# Designing a minibinder against a ChsH2 zinc ribbon protein

The target was a ChsH2 rubredoxin-like zinc ribbon domain-containing protein from Bacillota.

Target sequence: MENQNTIKTEDFWNPEHIVEKFWNGLAEGKVLARKCKECGAIEFPPHLACNECGYHETEWVELSGKGTLKSFVFTGILNARLELEDKGLKYVCGEVQLEEGPSINAVILGISKKKGREIEPKLPLPVKPVFYDMGRYTTLFFELDE

Starting binder sequence: SKLKEILKKSLELVEKKKDSNDIEDIKLLYFLSSQVVSLGKKAIKEGDIDDKDKKAVFQAAEIYATVFTR

Co-folded model of the target and the binder:
Amino acid sequence: MENQNTIKTEDFWNPEHIVEKFWNGLAEGKVLARKCKECGAIEFPPHLACNECGYHETEWVELSGKGTLKSFVFTGILNARLELEDKGLKYVCGEVQLEEGPSINAVILGISKKKGREIEPKLPLPVKPVFYDMGRYTTLFFELDE
Amino acid sequence: SKLKEILKKSLELVEKKKDSNDIEDIKLLYFLSSQVVSLGKKAIKEGDIDDKDKKAVFQAAEIYATVFTR
Repeated sequence: MENQNTIKTEDFWNPEHIVEKFWNGLAEGKVLARKCKECGAIEFPPHLACNECGYHETEWVELSGKGTLKSFVFTGILNARLELEDKGLKYVCGEVQLEEGPSINAVILGISKKKGREIEPKLPLPVKPVFYDMGRYTTLFFELDE
Repeated sequence: SKLKEILKKSLELVEKKKDSNDIEDIKLLYFLSSQVVSLGKKAIKEGDIDDKDKKAVFQAAEIYATVFTR
């Protein structure tokens, strides 16, 4: 017999609804997150349950999209070929501290290897959101807020 | 704990959908992989994860880093 705790999360979330609203938000230039009704943690990306306390009830909040780049790695460290390289984009993957609390891993556009070496000793640096059209959907990238 | 249950279910869902080319699955994978990375890092730091699940967390981290390009 499954105990009640093993099914609670799936009983109370509606992933299609959350996923659709989040991605439609990005297409409209909105950075949508969910705030846990129990512990108040802001989750971005909006996870399907609160990752701080496990509570299933969260509510939508809009974030500014502003944050701080804390660290980054050059793209050659990943094991997978990224479509962005095929498009000729210069970028790094880095840790962004959003001003509302969440910390995420994200793509930071406009950073060549040369620029990356120049800015690395200057971290942390401010970043701002870029709502990038991938064709089939809009995704959230960042760029230095210069 | 409740967070361990969420991690385990998230790992199962990522495994089921990791190779899907369906756009709705790819959009969902962004959420699932991010959730696995968040909870998996904590479990690894605490030493509270077996080798099979640790490998799955690293796979989810690669998915999370690359899913937006699919």

All structures and outcomes below are computed predictions, and none was tested experimentally.

## 1. L3Q

With L3Q in helix 1, the binder was predicted to bind about as well as the starting design. Leu3 had rested against target Asn51 and Gly54. Glutamine stayed against Gly54 and hydrogen bonded to the backbone of Cys50 and Asn51, while binder Thr66 reached target Leu78. This loop apparently accepted either a nonpolar or a polar neighbour. The starting sequence remained the working design.

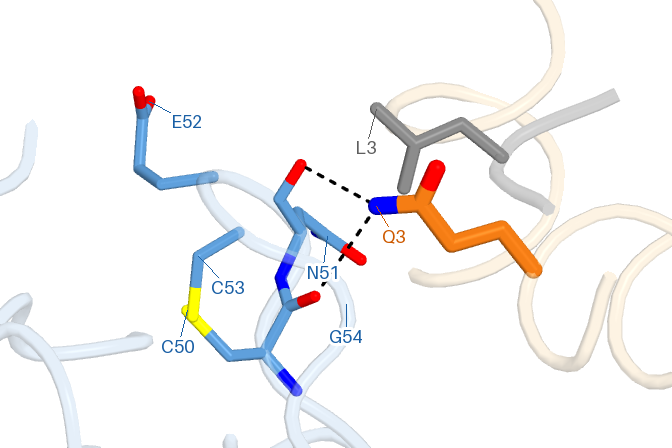
L3Q beside target Cys50, Asn51 and Gly54, with the old side chain in gray, the new one in orange and target residues in blue. Dashes in these pictures mark polar contacts in a single prediction; the discussion ignores those that don't recur across predictions.

## 2. E5G

The E5G variant was expected to engage the target about as strongly as the working design. Neither glutamate nor glycine at this helix 1 position held a steady contact with the target, so there was probably little to lose. Glu5 was kept.

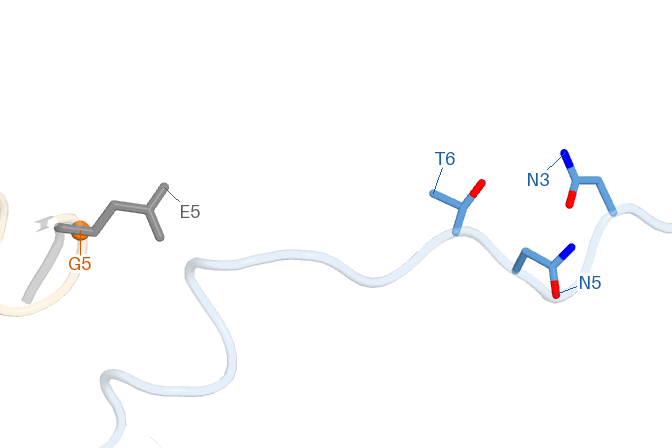
E5G, shown with target Asn3, Asn5 and Thr6.

## 3. K2R, Q35E and T69N

Together, K2R, Q35E and T69N made for a better predicted binder. In helix 1, Lys2 had only grazed target Thr9 and Gly54, whereas arginine lay against Phe12 and His56, aromatic rings that can suit its flat guanidinium group. In helix 2, Glu35 preserved the glutamine's contact with target His47 and its hydrogen bond to the Leu48 backbone, adding packing on Leu48 and a hydrogen bond to Asn51.

In helix 3, Thr69 had touched target Leu82, and asparagine met Arg81 instead. Neighbouring binder Phe68 left target Phe141 and packed against Trp23 and Tyr137. The gain could not be assigned to any single swap, and all three entered the working design.

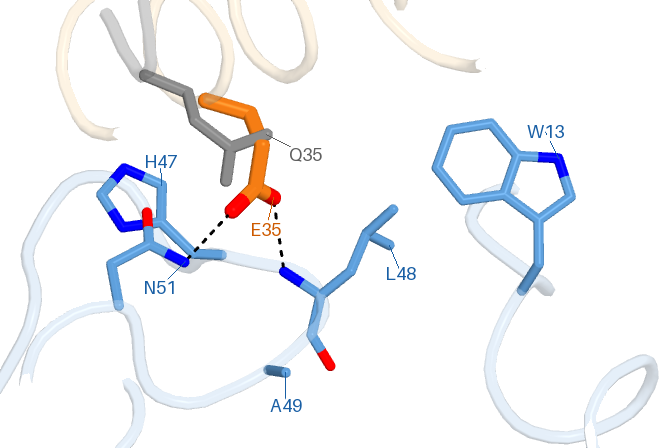
Q35E, shown with target His47, Leu48 and Asn51.

## 4. E35V

Placing E35V on the new working design led to a predicted loss of binding. Valine still touched target His47, but gave up the glutamate's packing on Leu48 and its hydrogen bonds to the Leu48 backbone and Asn51. A nonpolar side chain may have been a poor neighbour for the polar groups of this loop. Glu35 stayed.

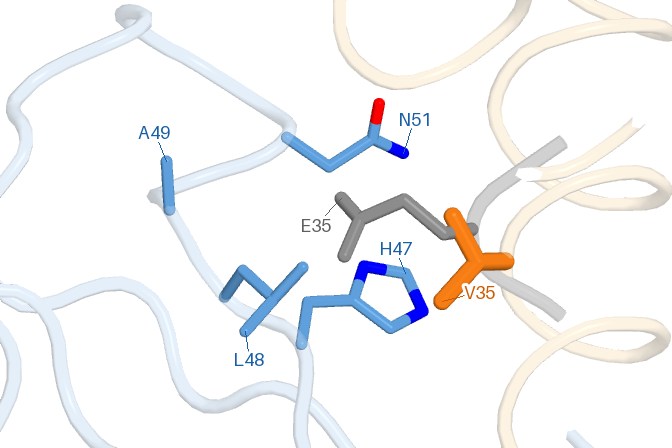
E35V beside target His47, Leu48, Ala49 and Asn51.

## 5. F31I

The F31I variant was predicted to engage the target more strongly than the working design. Phe31, in helix 2, had spread across target Ile18, Val19, Pro46, His47 and Leu48. Isoleucine sat against Val19, Phe22 and Pro46, a narrower but thoroughly nonpolar set of neighbours.

Binder Leu28 shifted from target Pro15 to Val19, and binder Asn69 gained a hydrogen bond to the Leu82 backbone. The backbone hydrogen bonds from binder Asn21 to target Arg136 and from binder Phe68 to target Tyr137 were lost. The smaller side chain plausibly let the helix seat better on this hydrophobic patch. F31I was carried forward.

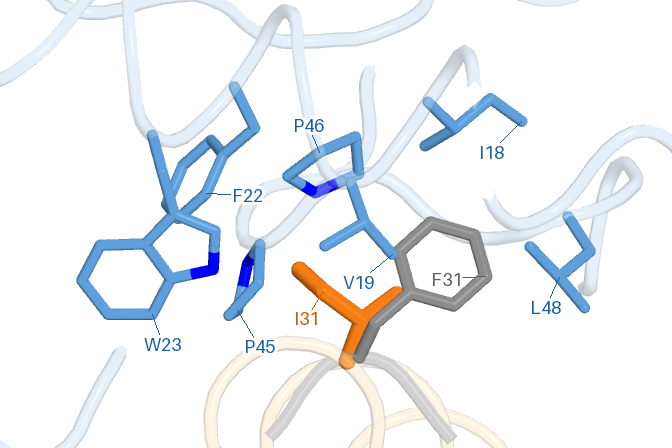
F31I among target Val19, Phe22, Trp23 and Pro46.

## 6. I31Q, E35K and Y64Q

The combination of I31Q, E35K and Y64Q made for a far worse predicted binder. Gln31 remained against target Val19 and Phe22, touched Pro45, and hydrogen bonded to Trp23 and the Pro46 backbone. Lys35 kept the glutamate's hydrogen bonds to Asn51 and the Ala49 backbone but lost hold of Leu48. In helix 3, Tyr64 had only brushed target Pro45, and glutamine hydrogen bonded to Asn105 instead.

Among other shifts, binder Ser34 lost its hydrogen bond to target His47, and binder Leu28 left Val19. Burying an amide in a hydrophobic patch and reversing the charge at position 35 may both have been costly, but their effects could not be separated. None of the swaps was kept.

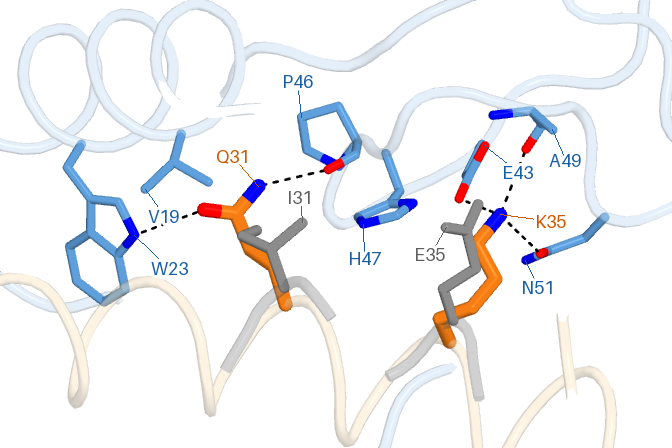
I31Q and E35K, shown with target Val19, Trp23, Pro46, His47, Ala49 and Asn51.

## 7. K9R

With K9R in helix 1, predicted binding was essentially unchanged. Binder Lys9 had lain against target Trp13, while arginine lay against Phe12, and binder Leu28 regained target Pro15. Exchanging one aromatic partner for another appeared to be an even trade for these long, positively charged side chains. Lys9 was retained.

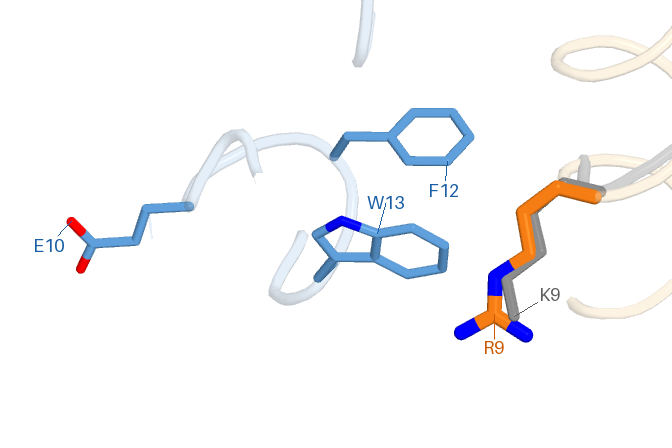
K9R near target Glu10, Phe12 and Trp13.

## 8. I6R

The I6R variant was expected to engage the target less strongly than the working design. Ile6, in helix 1, had packed against target Trp13 and Ala49. Arginine kept both and added contact with Phe12 and a hydrogen bond to Asn51.

Other parts of the binder moved, however. Lys42 lost its hydrogen bond to the target Asn51 backbone, Leu28 slid from Val19 to Pro15, and Phe68 traded Trp23 for Phe141. A long, charged residue in this largely nonpolar site may have disturbed the wider fit. Ile6 stayed.

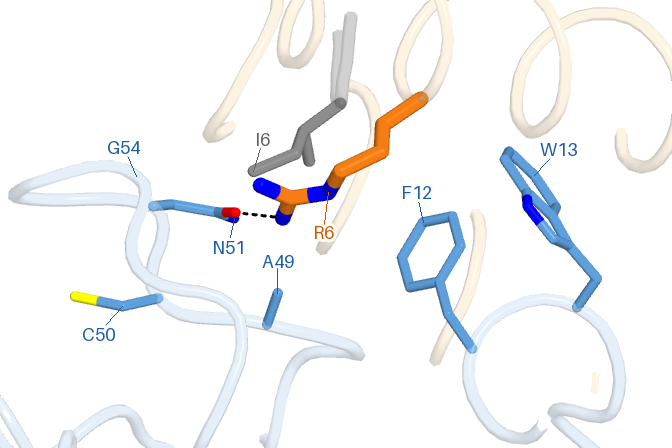
I6R among target Phe12, Trp13, Ala49 and Asn51.

## 9. F68L

Against the target, F68L in helix 3 made for a better predicted binder. Leucine packed against target Trp23 and Tyr137 as phenylalanine had, and the backbone hydrogen bond from this position to Tyr137 returned. Binder Asn69 lost its hydrogen bond to the target Leu82 backbone. The smaller hydrophobic residue may have fitted against the aromatic rings while letting the main chain approach more favorably. F68L joined the working design.

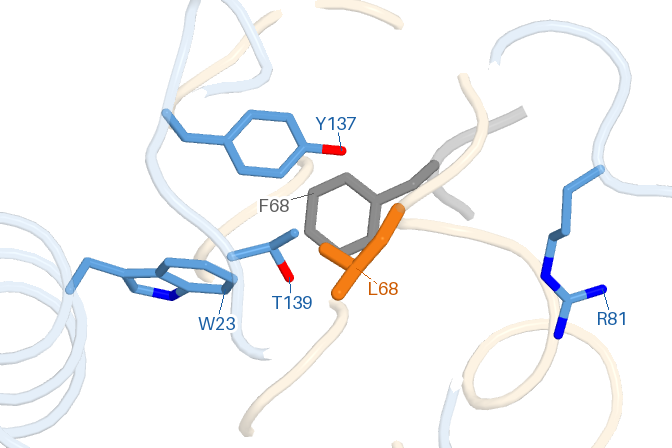
F68L beside target Trp23, Arg81, Tyr137 and Thr139.

## 10. Y64I

Introducing Y64I brought a predicted loss of binding. Binder Tyr64 had rested on target Pro45, whereas isoleucine made no steady target contact. Aromatic rings pack well against proline, and the shorter side chain probably could not span the gap. Glutamine had also failed to reach Pro45 in variant 6. Tyr64 was kept.

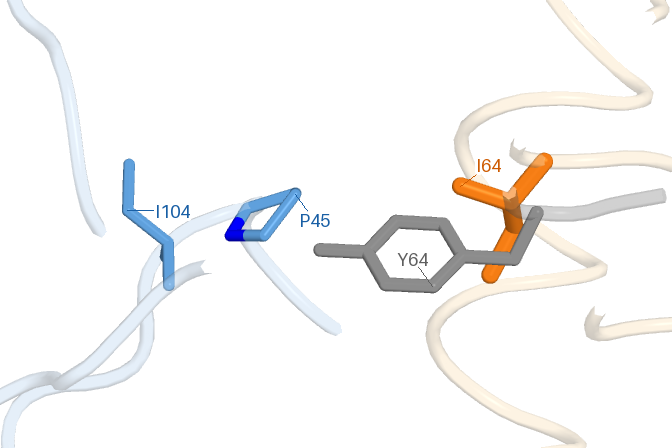
Y64I, shown with target Pro45 and Ile104.

## 11. E35R

The E35R variant was predicted to engage the target less strongly than the working design. Like valine, arginine touched only target His47 and lost the hydrogen bonds to the Leu48 backbone and Asn51. In helix 1, binder Arg2 let go of target Phe12 and Gly54, and Leu3 left Asn51. New contacts from binder Lys9 to target Phe12 and from Tyr64 to the Asn105 backbone evidently did not compensate. Bulk or positive charge may have been unwelcome here, as the lysine in variant 6 had also hinted. Glu35 remained.

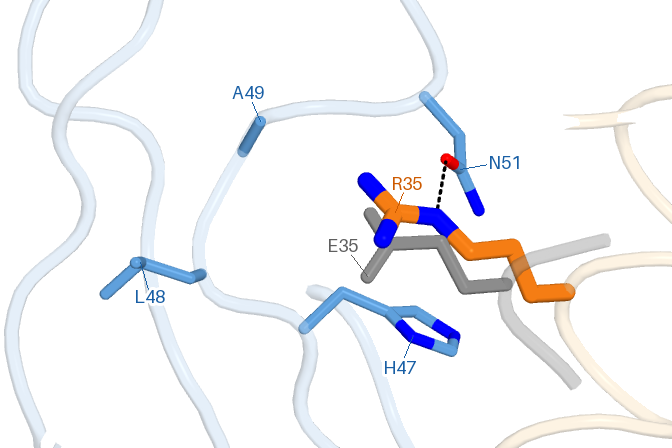
E35R beside target His47, Leu48, Ala49 and Asn51.

## 12. R70V

At the binder's C-terminus, R70V made for a worse predicted binder. Arg70 had formed a backbone hydrogen bond with target Arg136. With valine, that bond moved to Tyr137, and the side chain lay against Arg81. The end of the chain had repositioned, but the contacts did not explain the loss. Arg70 was retained.

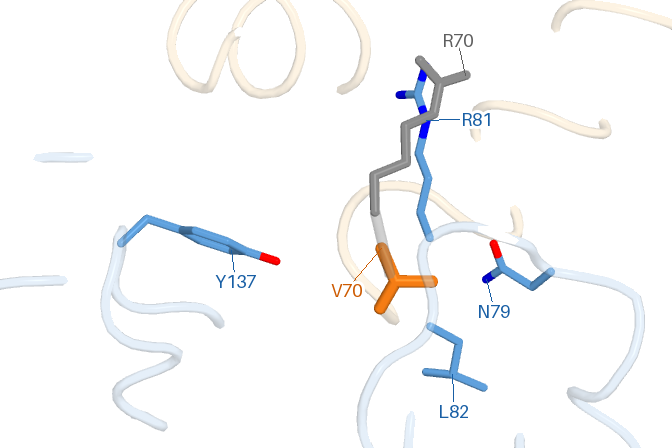
R70V near target Arg81, Leu82 and Tyr137, with the old binder laid onto the new pose.

## 13. E35T

With E35T, the modelled binding stayed about the same. Threonine only skimmed target His47 and Asn51 and made none of the glutamate's hydrogen bonds, while binder Tyr64 gained one to the target Asn105 backbone.

Those glutamate bonds were therefore apparently dispensable, and their loss alone could not explain the valine and arginine results. Threonine resembles valine in shape but carries a hydroxyl group, which suggested that the site preferred a polar residue without positive charge. The working design kept Glu35.

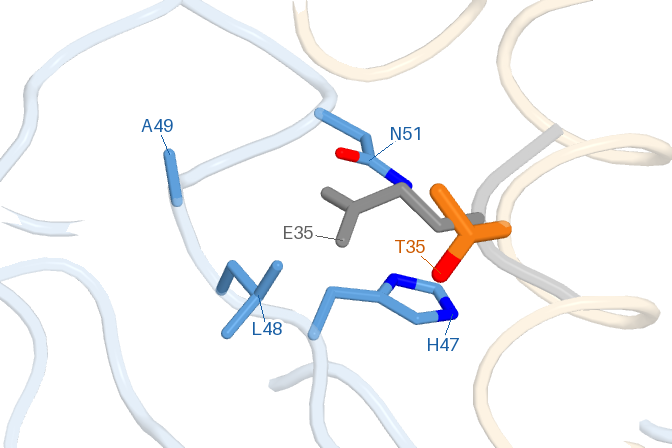
E35T beside target His47, Leu48, Ala49 and Asn51.

## 14. K9L

The K9L variant was expected to engage the target about as strongly as the working design. Binder Lys9 had touched target Thr9 and Trp13, and leucine kept only Trp13. Binder Arg2 and Ile6 both left target Phe12 and packed on Gly54, with Ile6 also reaching Ala49. Since lysine, arginine and leucine performed alike, charge at this position seemed to matter little. The swap was not adopted.

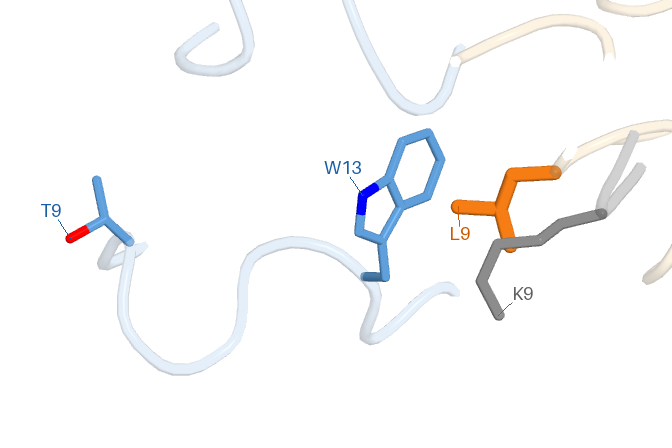
K9L beside target Thr9 and Trp13.

## 15. L28D

Against the target, L28D in helix 2 left predicted binding about unchanged. Leu28 had covered target Pro15 and Val19, while aspartate touched only Pro15. Helix 1 shifted much as it had with K9L, with binder Arg2 and Ile6 leaving target Phe12. Tolerance of a charge suggested that position 28 lay at the rim of the hydrophobic patch, within reach of water. Leu28 stayed.

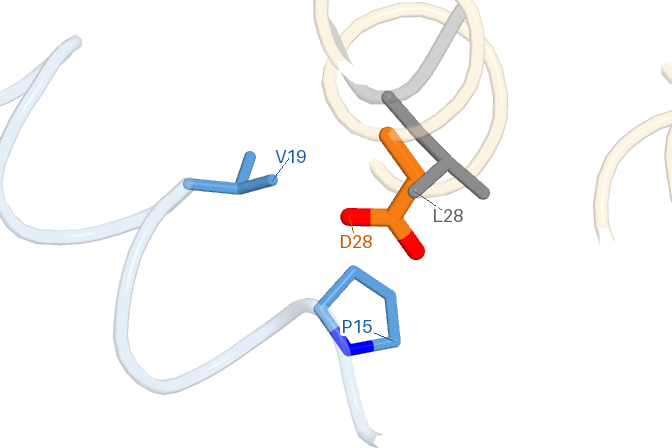
L28D beside target Pro15 and Val19.

## 16. R2Y

With R2Y, no real change in binding was predicted. Arg2 had packed against target Phe12 and His56 and hydrogen bonded to the backbone of Ile7 and Gly54. Tyrosine kept both ring contacts and the Ile7 bond, lost the Gly54 bond and added packing on Ile7. Either side chain offered a flat surface and a hydrogen bond donor, which may explain their equivalence. Arg2 was kept.

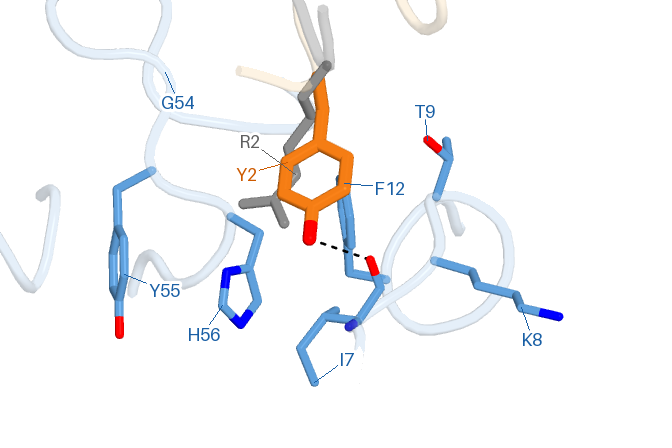
R2Y among target Ile7, Phe12, Gly54 and His56.

## The best design

The best design was variant 9, which carried K2R, F31I, Q35E, F68L and T69N. It was predicted to bind far better than the starting design, and its interface was modelled with confidence.

Final binder sequence: SRLKEILKKSLELVEKKKDSNDIEDIKLLYILSSEVVSLGKKAIKEGDIDDKDKKAVFQAAEIYATVLNR

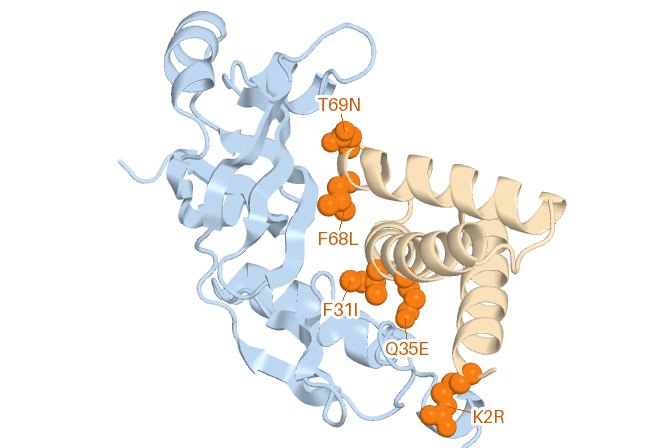
The whole final complex, with the target in pale blue, the binder in pale orange and side chains that differ from the start as orange spheres.

## What this target wants from a binder

The predictions favored medium-sized aliphatic residues on the target's hydrophobic surface. Binder Ile31, against Val19, Phe22 and Pro46, and Leu68, against Trp23 and Tyr137, each outperformed phenylalanine. Elsewhere, the preference was for tyrosine at position 64 to reach target Pro45, isoleucine at position 6 beside Phe12 and Trp13, and arginine at position 70. Binder Ile23, Lys27 and Tyr30 also packed against the target's aromatic residues but were never varied.

Along the target loop from His47 to Asn51, the predictions favored glutamate or threonine at position 35, next to hydrogen bonds from the untested Ser34 and Ser38. Position 2 accepted arginine or tyrosine against target Phe12 and His56. Positions 3, 5, 9 and 28 tolerated the swaps tried without gaining from them.

The predictions argued against valine or arginine at position 35, arginine at 6, isoleucine at 64, valine at 70, and the combination of Gln31, Lys35 and Gln64. Added hydrogen bonds did not reliably improve predicted binding, and both gains from single swaps came from trimming a hydrophobic side chain.